A minibinder against Abitram

The binder covers a surface of the grass (Poaceae) protein Abitram made of a hydrophobic patch of strands, charged residues at its rim, and a neighbouring helix with its loops. Structures and outcomes here all come from computation, so every effect on binding is a presumably sensible estimate that has not been measured.

Target sequence: MAGEDAAACAPQVGGHAPRDAASFDEETRALIAPDAGSLPATPPSAVEANFARYFAADYLNPGHDQYVYRHPNGLCVVGLAPAHVALKEEGGITAIDFNVGKTDRSEIKVTGKRKRNAQHLQENSALCKVCTKDKTFVVRCCVKGQLLEINDRLMKQPDLLNTSADREGYIAIFMQKPADWLKVKDKFLSFEEYKNLRGIC

Starting binder, 77 residues: MSYKEFLELLLEILEYIGFNKLSKEEQKVILNFLKHVKEKGYNLDDLSRRLIRAFVMSMVESGYSPKEVAEGMKRFF

The binder's first two helices meet the target around Phe24, Leu31 and Ile32, while its third lies across target Leu75, Val77, Leu148 and Ile173. Mutations always refer to the binder. Each variant is made from, and compared with, the best design so far, called the template.

1. Asp45Leu removes a loop salt bridge to target Arg167, and Leu47Trp enlarges a helix 3 residue nestled among target Val47, Val77, Arg167 and Tyr170. The variant ranks far worse. It has no reliable placement, so crowding by tryptophan and loss of the charge pair are only possible explanations.

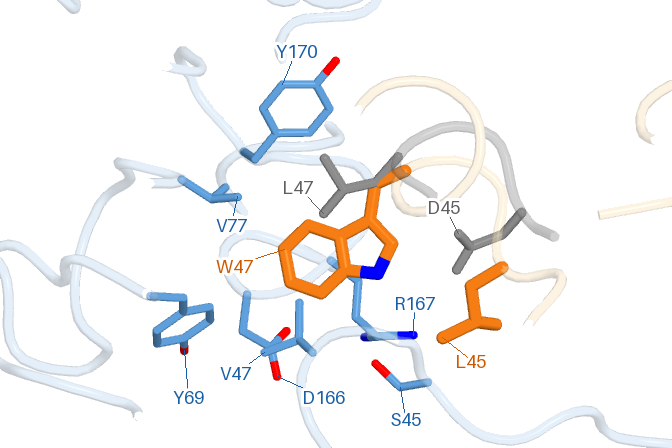
Leu47Trp and Asp45Leu near target Val47, Arg167 and Tyr170, with old side chains gray, new ones orange and target residues blue. These views use one predicted model apiece and draw its polar contacts as dashes; only those that persist from model to model count as bonds in the text.

2. Leu7Ile alters a helix 1 contact with target Ile32, and Asn43Asp charges a loop residue that touches target Pro43 and bonds backbone to backbone with Pro44. The ranking hardly moves. Both replacements keep these contacts, plausibly because their sizes are unchanged, though binder Glu61 loses its salt bridge to target Arg116.

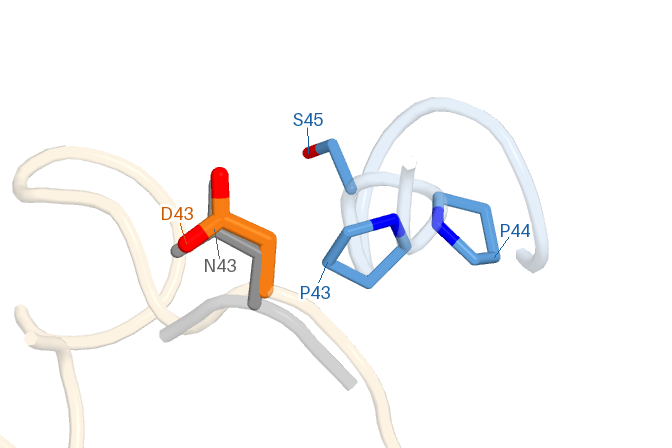
Asn43Asp beside target Pro43, Pro44 and Ser45.

3. In helix 3, Ser48Tyr replaces a serine hydrogen-bonded to the backbone of target Ala46, and Arg53His replaces a salt-bridge partner of target Glu149. The modelled interface deteriorates sharply. No trustworthy pose emerges, but tyrosine may be too bulky so near the target backbone.

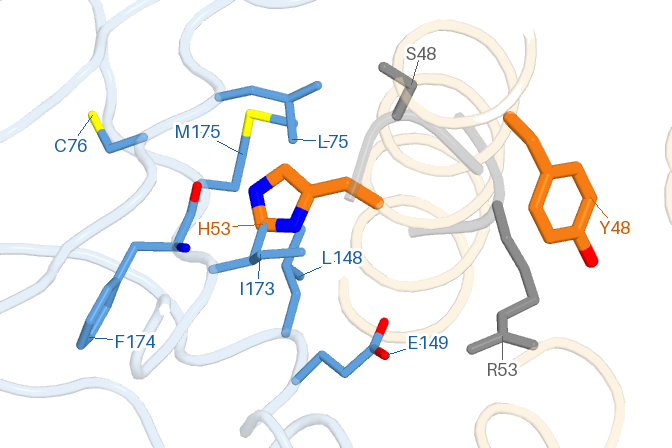
Ser48Tyr and Arg53His laid onto the template's pose, with target Leu75, Glu149 and Ile173.

4. Leu11Phe enlarges a helix 1 contact with target Phe24, and Leu51Tyr a helix 3 contact with target Phe51, Val77 and Ile173. This pair ranks worse, and its position on the target is uncertain. Burying a large ring and a hydroxyl in the hydrophobic patch could be costly.

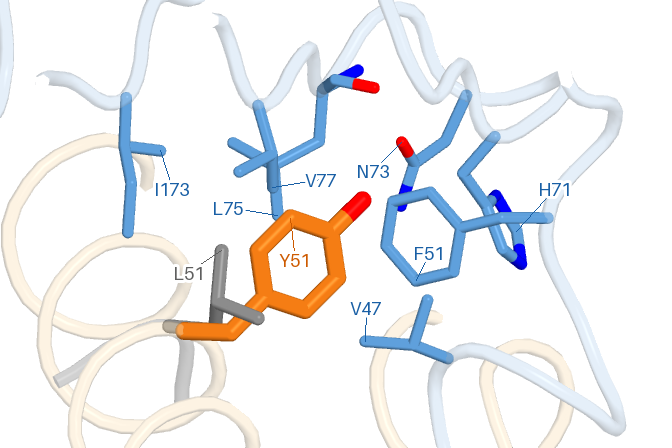
Leu51Tyr among target Phe51, Val77 and Ile173.

5. Leu10Lys changes a helix 1 residue with no steady target contact, while Arg53Lys shortens the partner of target Glu149. The result is about level with the template. In a shifted pose, binder Lys10 hydrogen-bonds to the backbone of target Leu31 and Ile32, while binder Lys53 makes no lasting contact. Gain and loss may cancel.

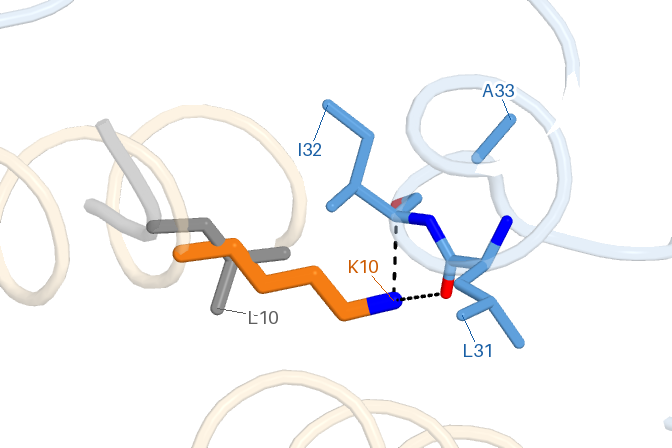
Leu10Lys beside target Leu31, Ile32 and Ala33.

6. Glu15Arg reverses a helix 1 charge that has no regular target partner, and Ser58Arg replaces a helix 3 contact with target Leu148. Little changes in rank. Binder Arg15 pairs with target Asp25 but lies near target Arg29, and binder Arg58 hydrogen-bonds to target Gln146. Like-charge repulsion, and loss of the backbone bond to target Pro44 as the binder moves, may offset the gains.

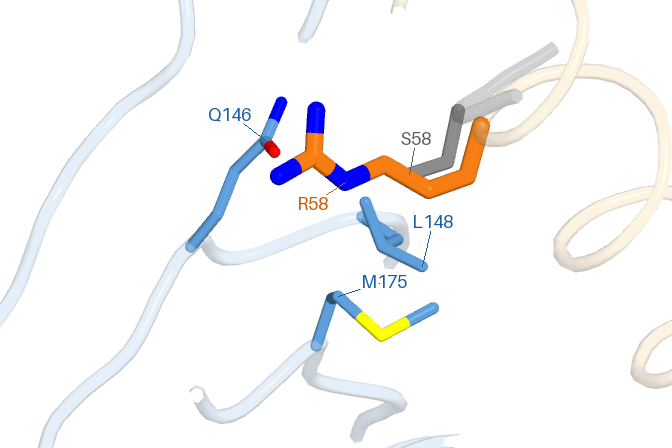
Ser58Arg near target Gln146, Leu148 and Met175.

7. Tyr3Trp enlarges a helix 1 ring lying against target Ala33 and Pro34, and Asp46Tyr gives up a helix 3 salt bridge to target Arg153. The modelled interface improves, and both mutations enter the template. Binder Trp3 meets target Pro34 and Asp35, while binder Tyr46 rests against target Arg153 and Tyr170. Broader aromatic contact may outweigh the lost polar bonds.

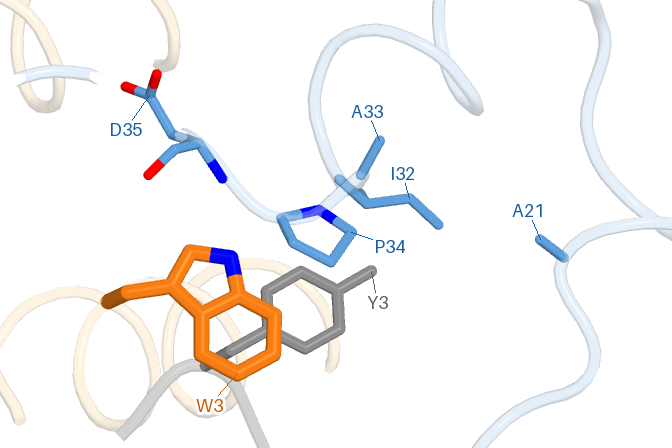
Tyr3Trp beside target Ala33, Pro34 and Asp35.

8. Asn43Asp returns beside target Pro43 and Pro44, now with Ser58Phe at the contact with target Leu148. The variant ranks better and becomes the template. Binder Asp43 adds a salt bridge to target Arg167, and binder Phe58 covers target Gln146, Leu148 and Met175. The ring probably suits this largely nonpolar spot, though either mutation could contribute.

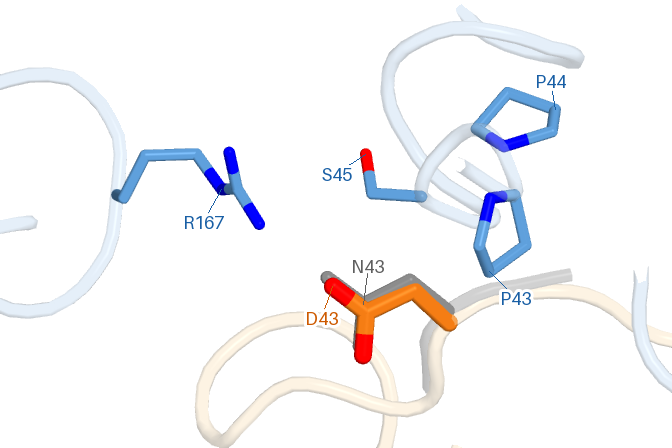
Asn43Asp with target Pro43, Pro44 and Arg167.

9. Lys35Ile changes a helix 2 residue grazing target Glu27 and Leu31, and Gly41Glu a loop residue skimming target Leu39, Pro40 and Pro43. The ranking is essentially unchanged. Binder Ile35 only brushes target Leu31, and binder Glu41 leans on target Pro40, suggesting that both remain peripheral.

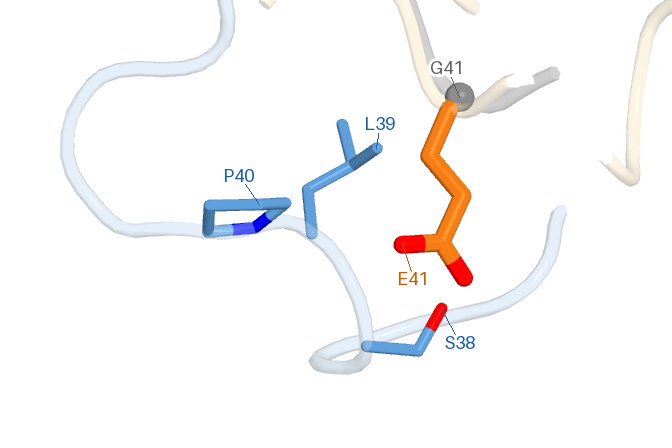
Gly41Glu near target Ser38, Leu39 and Pro40.

10. Leu7Tyr puts a ring against target Ile32, and Leu47Phe puts another into the pocket of target Val47, Val77, Arg167 and Tyr170. A large deterioration of the modelled interface follows. Both rings keep these neighbours, but the binder shifts and its Tyr46 leaves target Tyr170. The pocket may accept phenylalanine only by displacing helix 3.

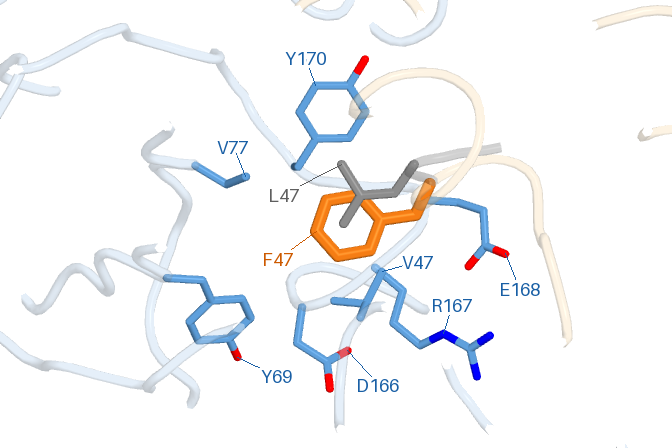
Leu47Phe among target Val47, Val77, Arg167 and Tyr170.

11. Phe19Tyr modifies a loop contact with target Phe24, and Tyr42Arg another with target Pro44, Ala46 and Ala49. Variant and template rank about equally. In an altered pose, binder Tyr19 adds a hydrogen bond to target Thr28, perhaps compensating for binder Arg42, which merely grazes target Asp35, Gly37 and Leu39.

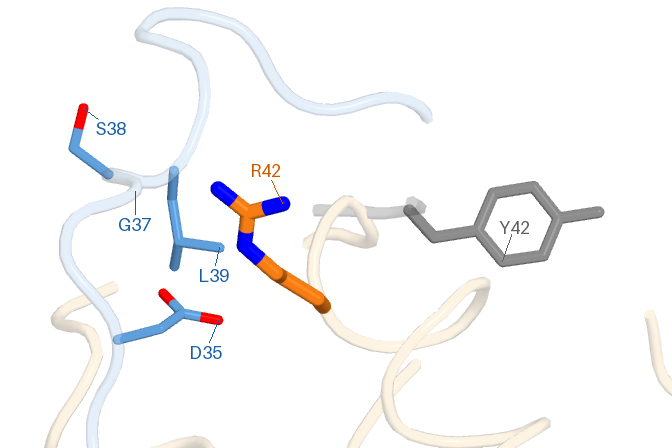
Tyr42Arg near target Asp35, Gly37 and Leu39, with the old binder laid onto the new pose.

12. Asp43Ile replaces the loop partner of target Pro43, Pro44 and Arg167, while Leu51Phe enlarges the contact with target Phe51, Val77 and Ile173. The modelled interface deteriorates. Binder Ile43 holds no steady contact, and the new ring reaches target Phe51 and Leu75 as binder Phe76 loses both. It may therefore be displacing an existing contact.

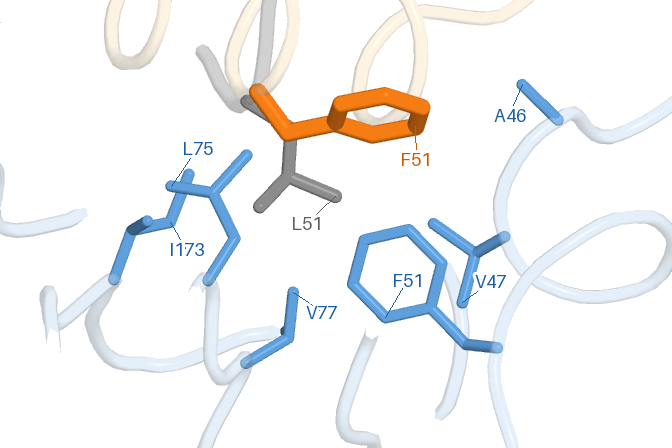
Leu51Phe against target Val47, Phe51 and Leu75.

13. Ser48Met lengthens a residue lightly touching target Ser45, Ala46 and Val47, and Leu51Phe again replaces the leucine on the hydrophobic patch. This combination ranks far worse. No dependable pose shows why, but two larger side chains might hold helix 3 off the target.

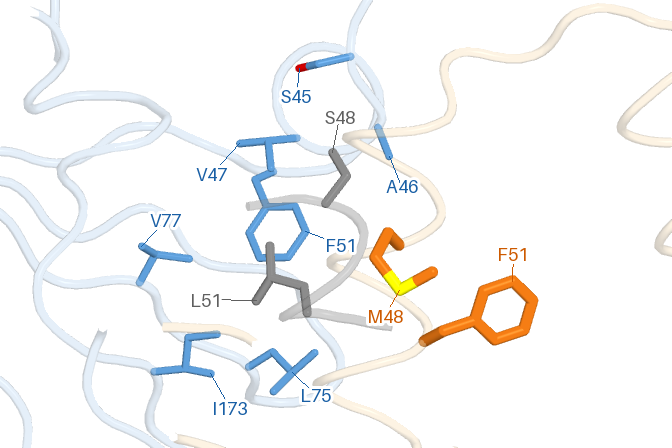
Leu51Phe and Ser48Met laid onto the template's pose, near target Ala46, Val47 and Phe51.

14. Phe6Leu trims a helix 1 contact with target Leu31, and Leu47Ala trims the leucine in the pocket by target Val47 and Val77. The design ranks worse. Binder Leu6 loses steady contact, and binder Ala47 retains only target Tyr170, probably leaving the pocket underfilled.

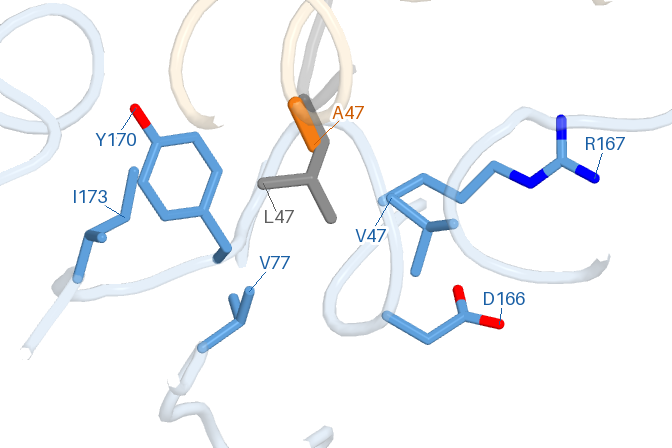
Leu47Ala with target Val47, Val77 and Tyr170.

15. Tyr42Val shrinks the loop contact with target Pro44, Ala46 and Ala49, and Leu47Phe again replaces the pocket leucine. The modelled interface deteriorates greatly. Binder Val42 scarcely reaches target Leu39. Binder Phe47 keeps the pocket contacts, but the pose moves and binder Tyr46 again parts from target Tyr170, strengthening the suspicion that phenylalanine is too large here.

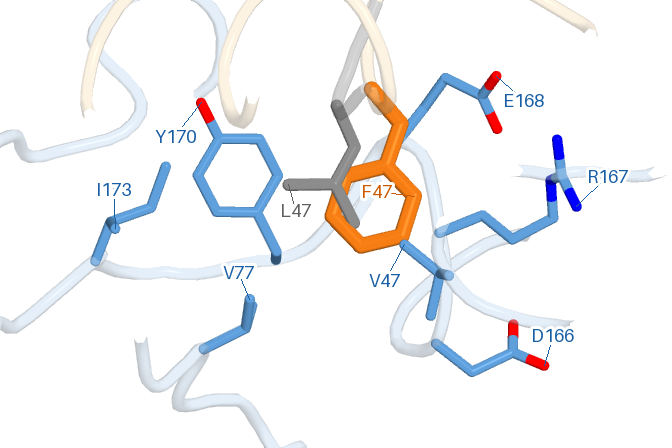
Leu47Phe surrounded by target Val47, Val77, Tyr170 and Ile173.

16. Lys38Arg changes a helix 2 residue hydrogen-bonded to the backbone of target Leu31, and Tyr46Asp removes the ring from target Arg153 and Tyr170. The variant ranks worse. Binder Arg38 bonds to the backbone of target Ala30, and binder Asp46 regains its salt bridge to target Arg153. With variant 7, this suggests that the ring is worth more than the charge pair, though neither variant isolates it.

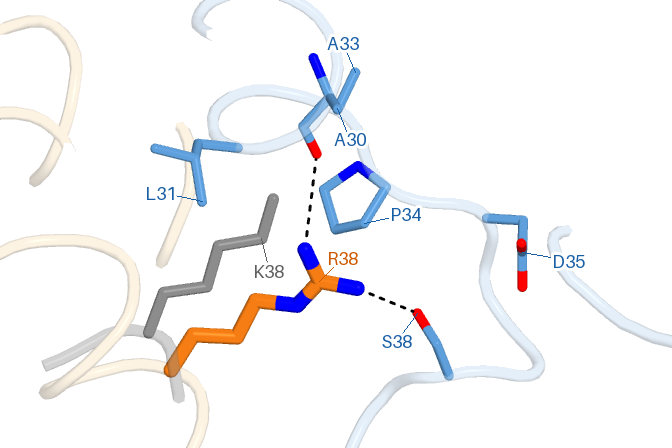
Lys38Arg near target Ala30, Leu31 and Pro34.

17. Leu31Lys charges a helix 2 residue lying against target Thr28 and Leu31, and Leu51Ala cuts back the contact with target Phe51, Val77 and Ile173. The modelled interface improves, and both are carried forward. Binder Lys31 forms salt bridges with target Asp25 and Glu27, while binder Ala51 only skims the patch. The pose shifts, perhaps because alanine lets the binder settle differently while lysine engages the acidic edge.

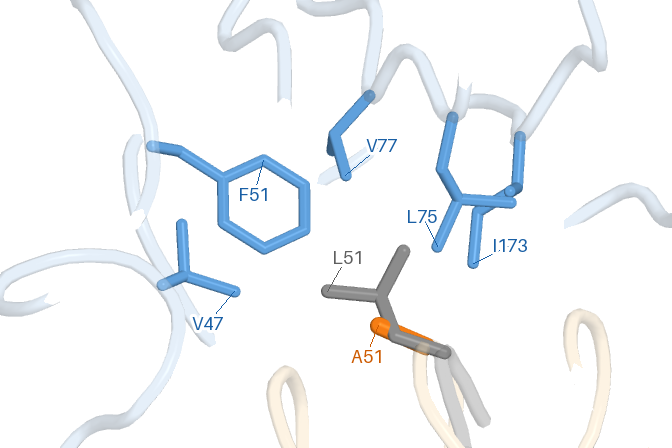
Leu51Ala facing target Phe51, Leu75, Val77 and Ile173.

18. Lys4Ala changes a helix 1 residue with no steady target contact, and Gly41Gln a loop residue just reaching target Ser38. The pair ranks worse. Binder Gln41 bonds to the backbone of target Ser38 and touches target Pro40, but helix 2 loses contacts with target Leu31 and Ile32. These mixed changes do not clearly explain the result.

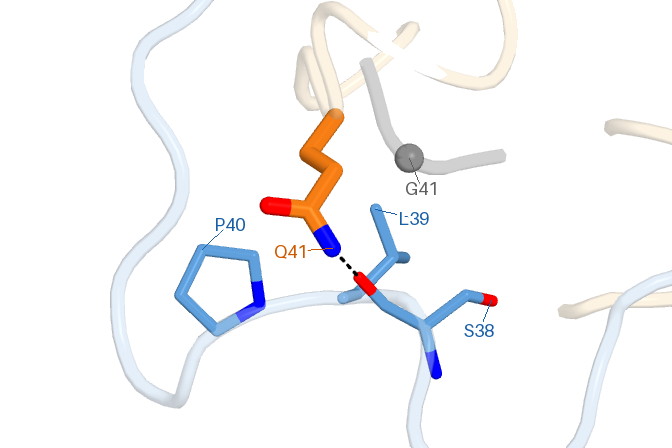
Gly41Gln beside target Ser38, Leu39 and Pro40.

The best design is variant 17, carrying Tyr3Trp, Leu31Lys, Asn43Asp, Asp46Tyr, Leu51Ala and Ser58Phe. It ranks far better than the start, and its interface is predicted with confidence.

Final sequence: MSWKEFLELLLEILEYIGFNKLSKEEQKVIKNFLKHVKEKGYDLDYLSRRAIRAFVMFMVESGYSPKEVAEGMKRFF

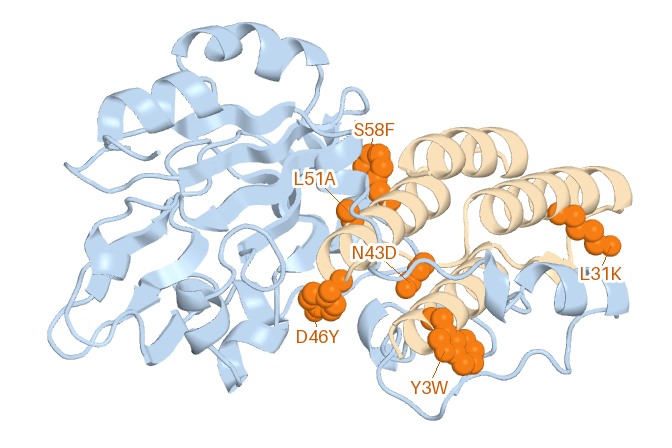
The final complex, with the target pale blue, the binder pale orange and side chains that differ from the start as orange spheres.

The predictions favor a binder anchored by helix 3, although paired mutations leave individual preferences as inferences. Binder position 47 suits a medium hydrophobic side chain, leucine, in the pocket of target Val47, Val77 and Tyr170. Small residues suit its neighbours: serine at 48 to hydrogen-bond with the target backbone, and alanine at 51. Aromatic rings fit on either side, with binder Tyr46 against target Arg153 and Tyr170, and binder Phe58 over target Leu148 and Met175.

Elsewhere on the binder, the predictions favor tryptophan at 3 against target Pro34, lysine at 31 near target Asp25 and Glu27, and a small polar residue at 43, with the helix 1 leucines covering target Phe24 and Ile32. They disfavor rings or alanine at 47, bulk at 48 or 51, and new contacts that come at the expense of existing ones.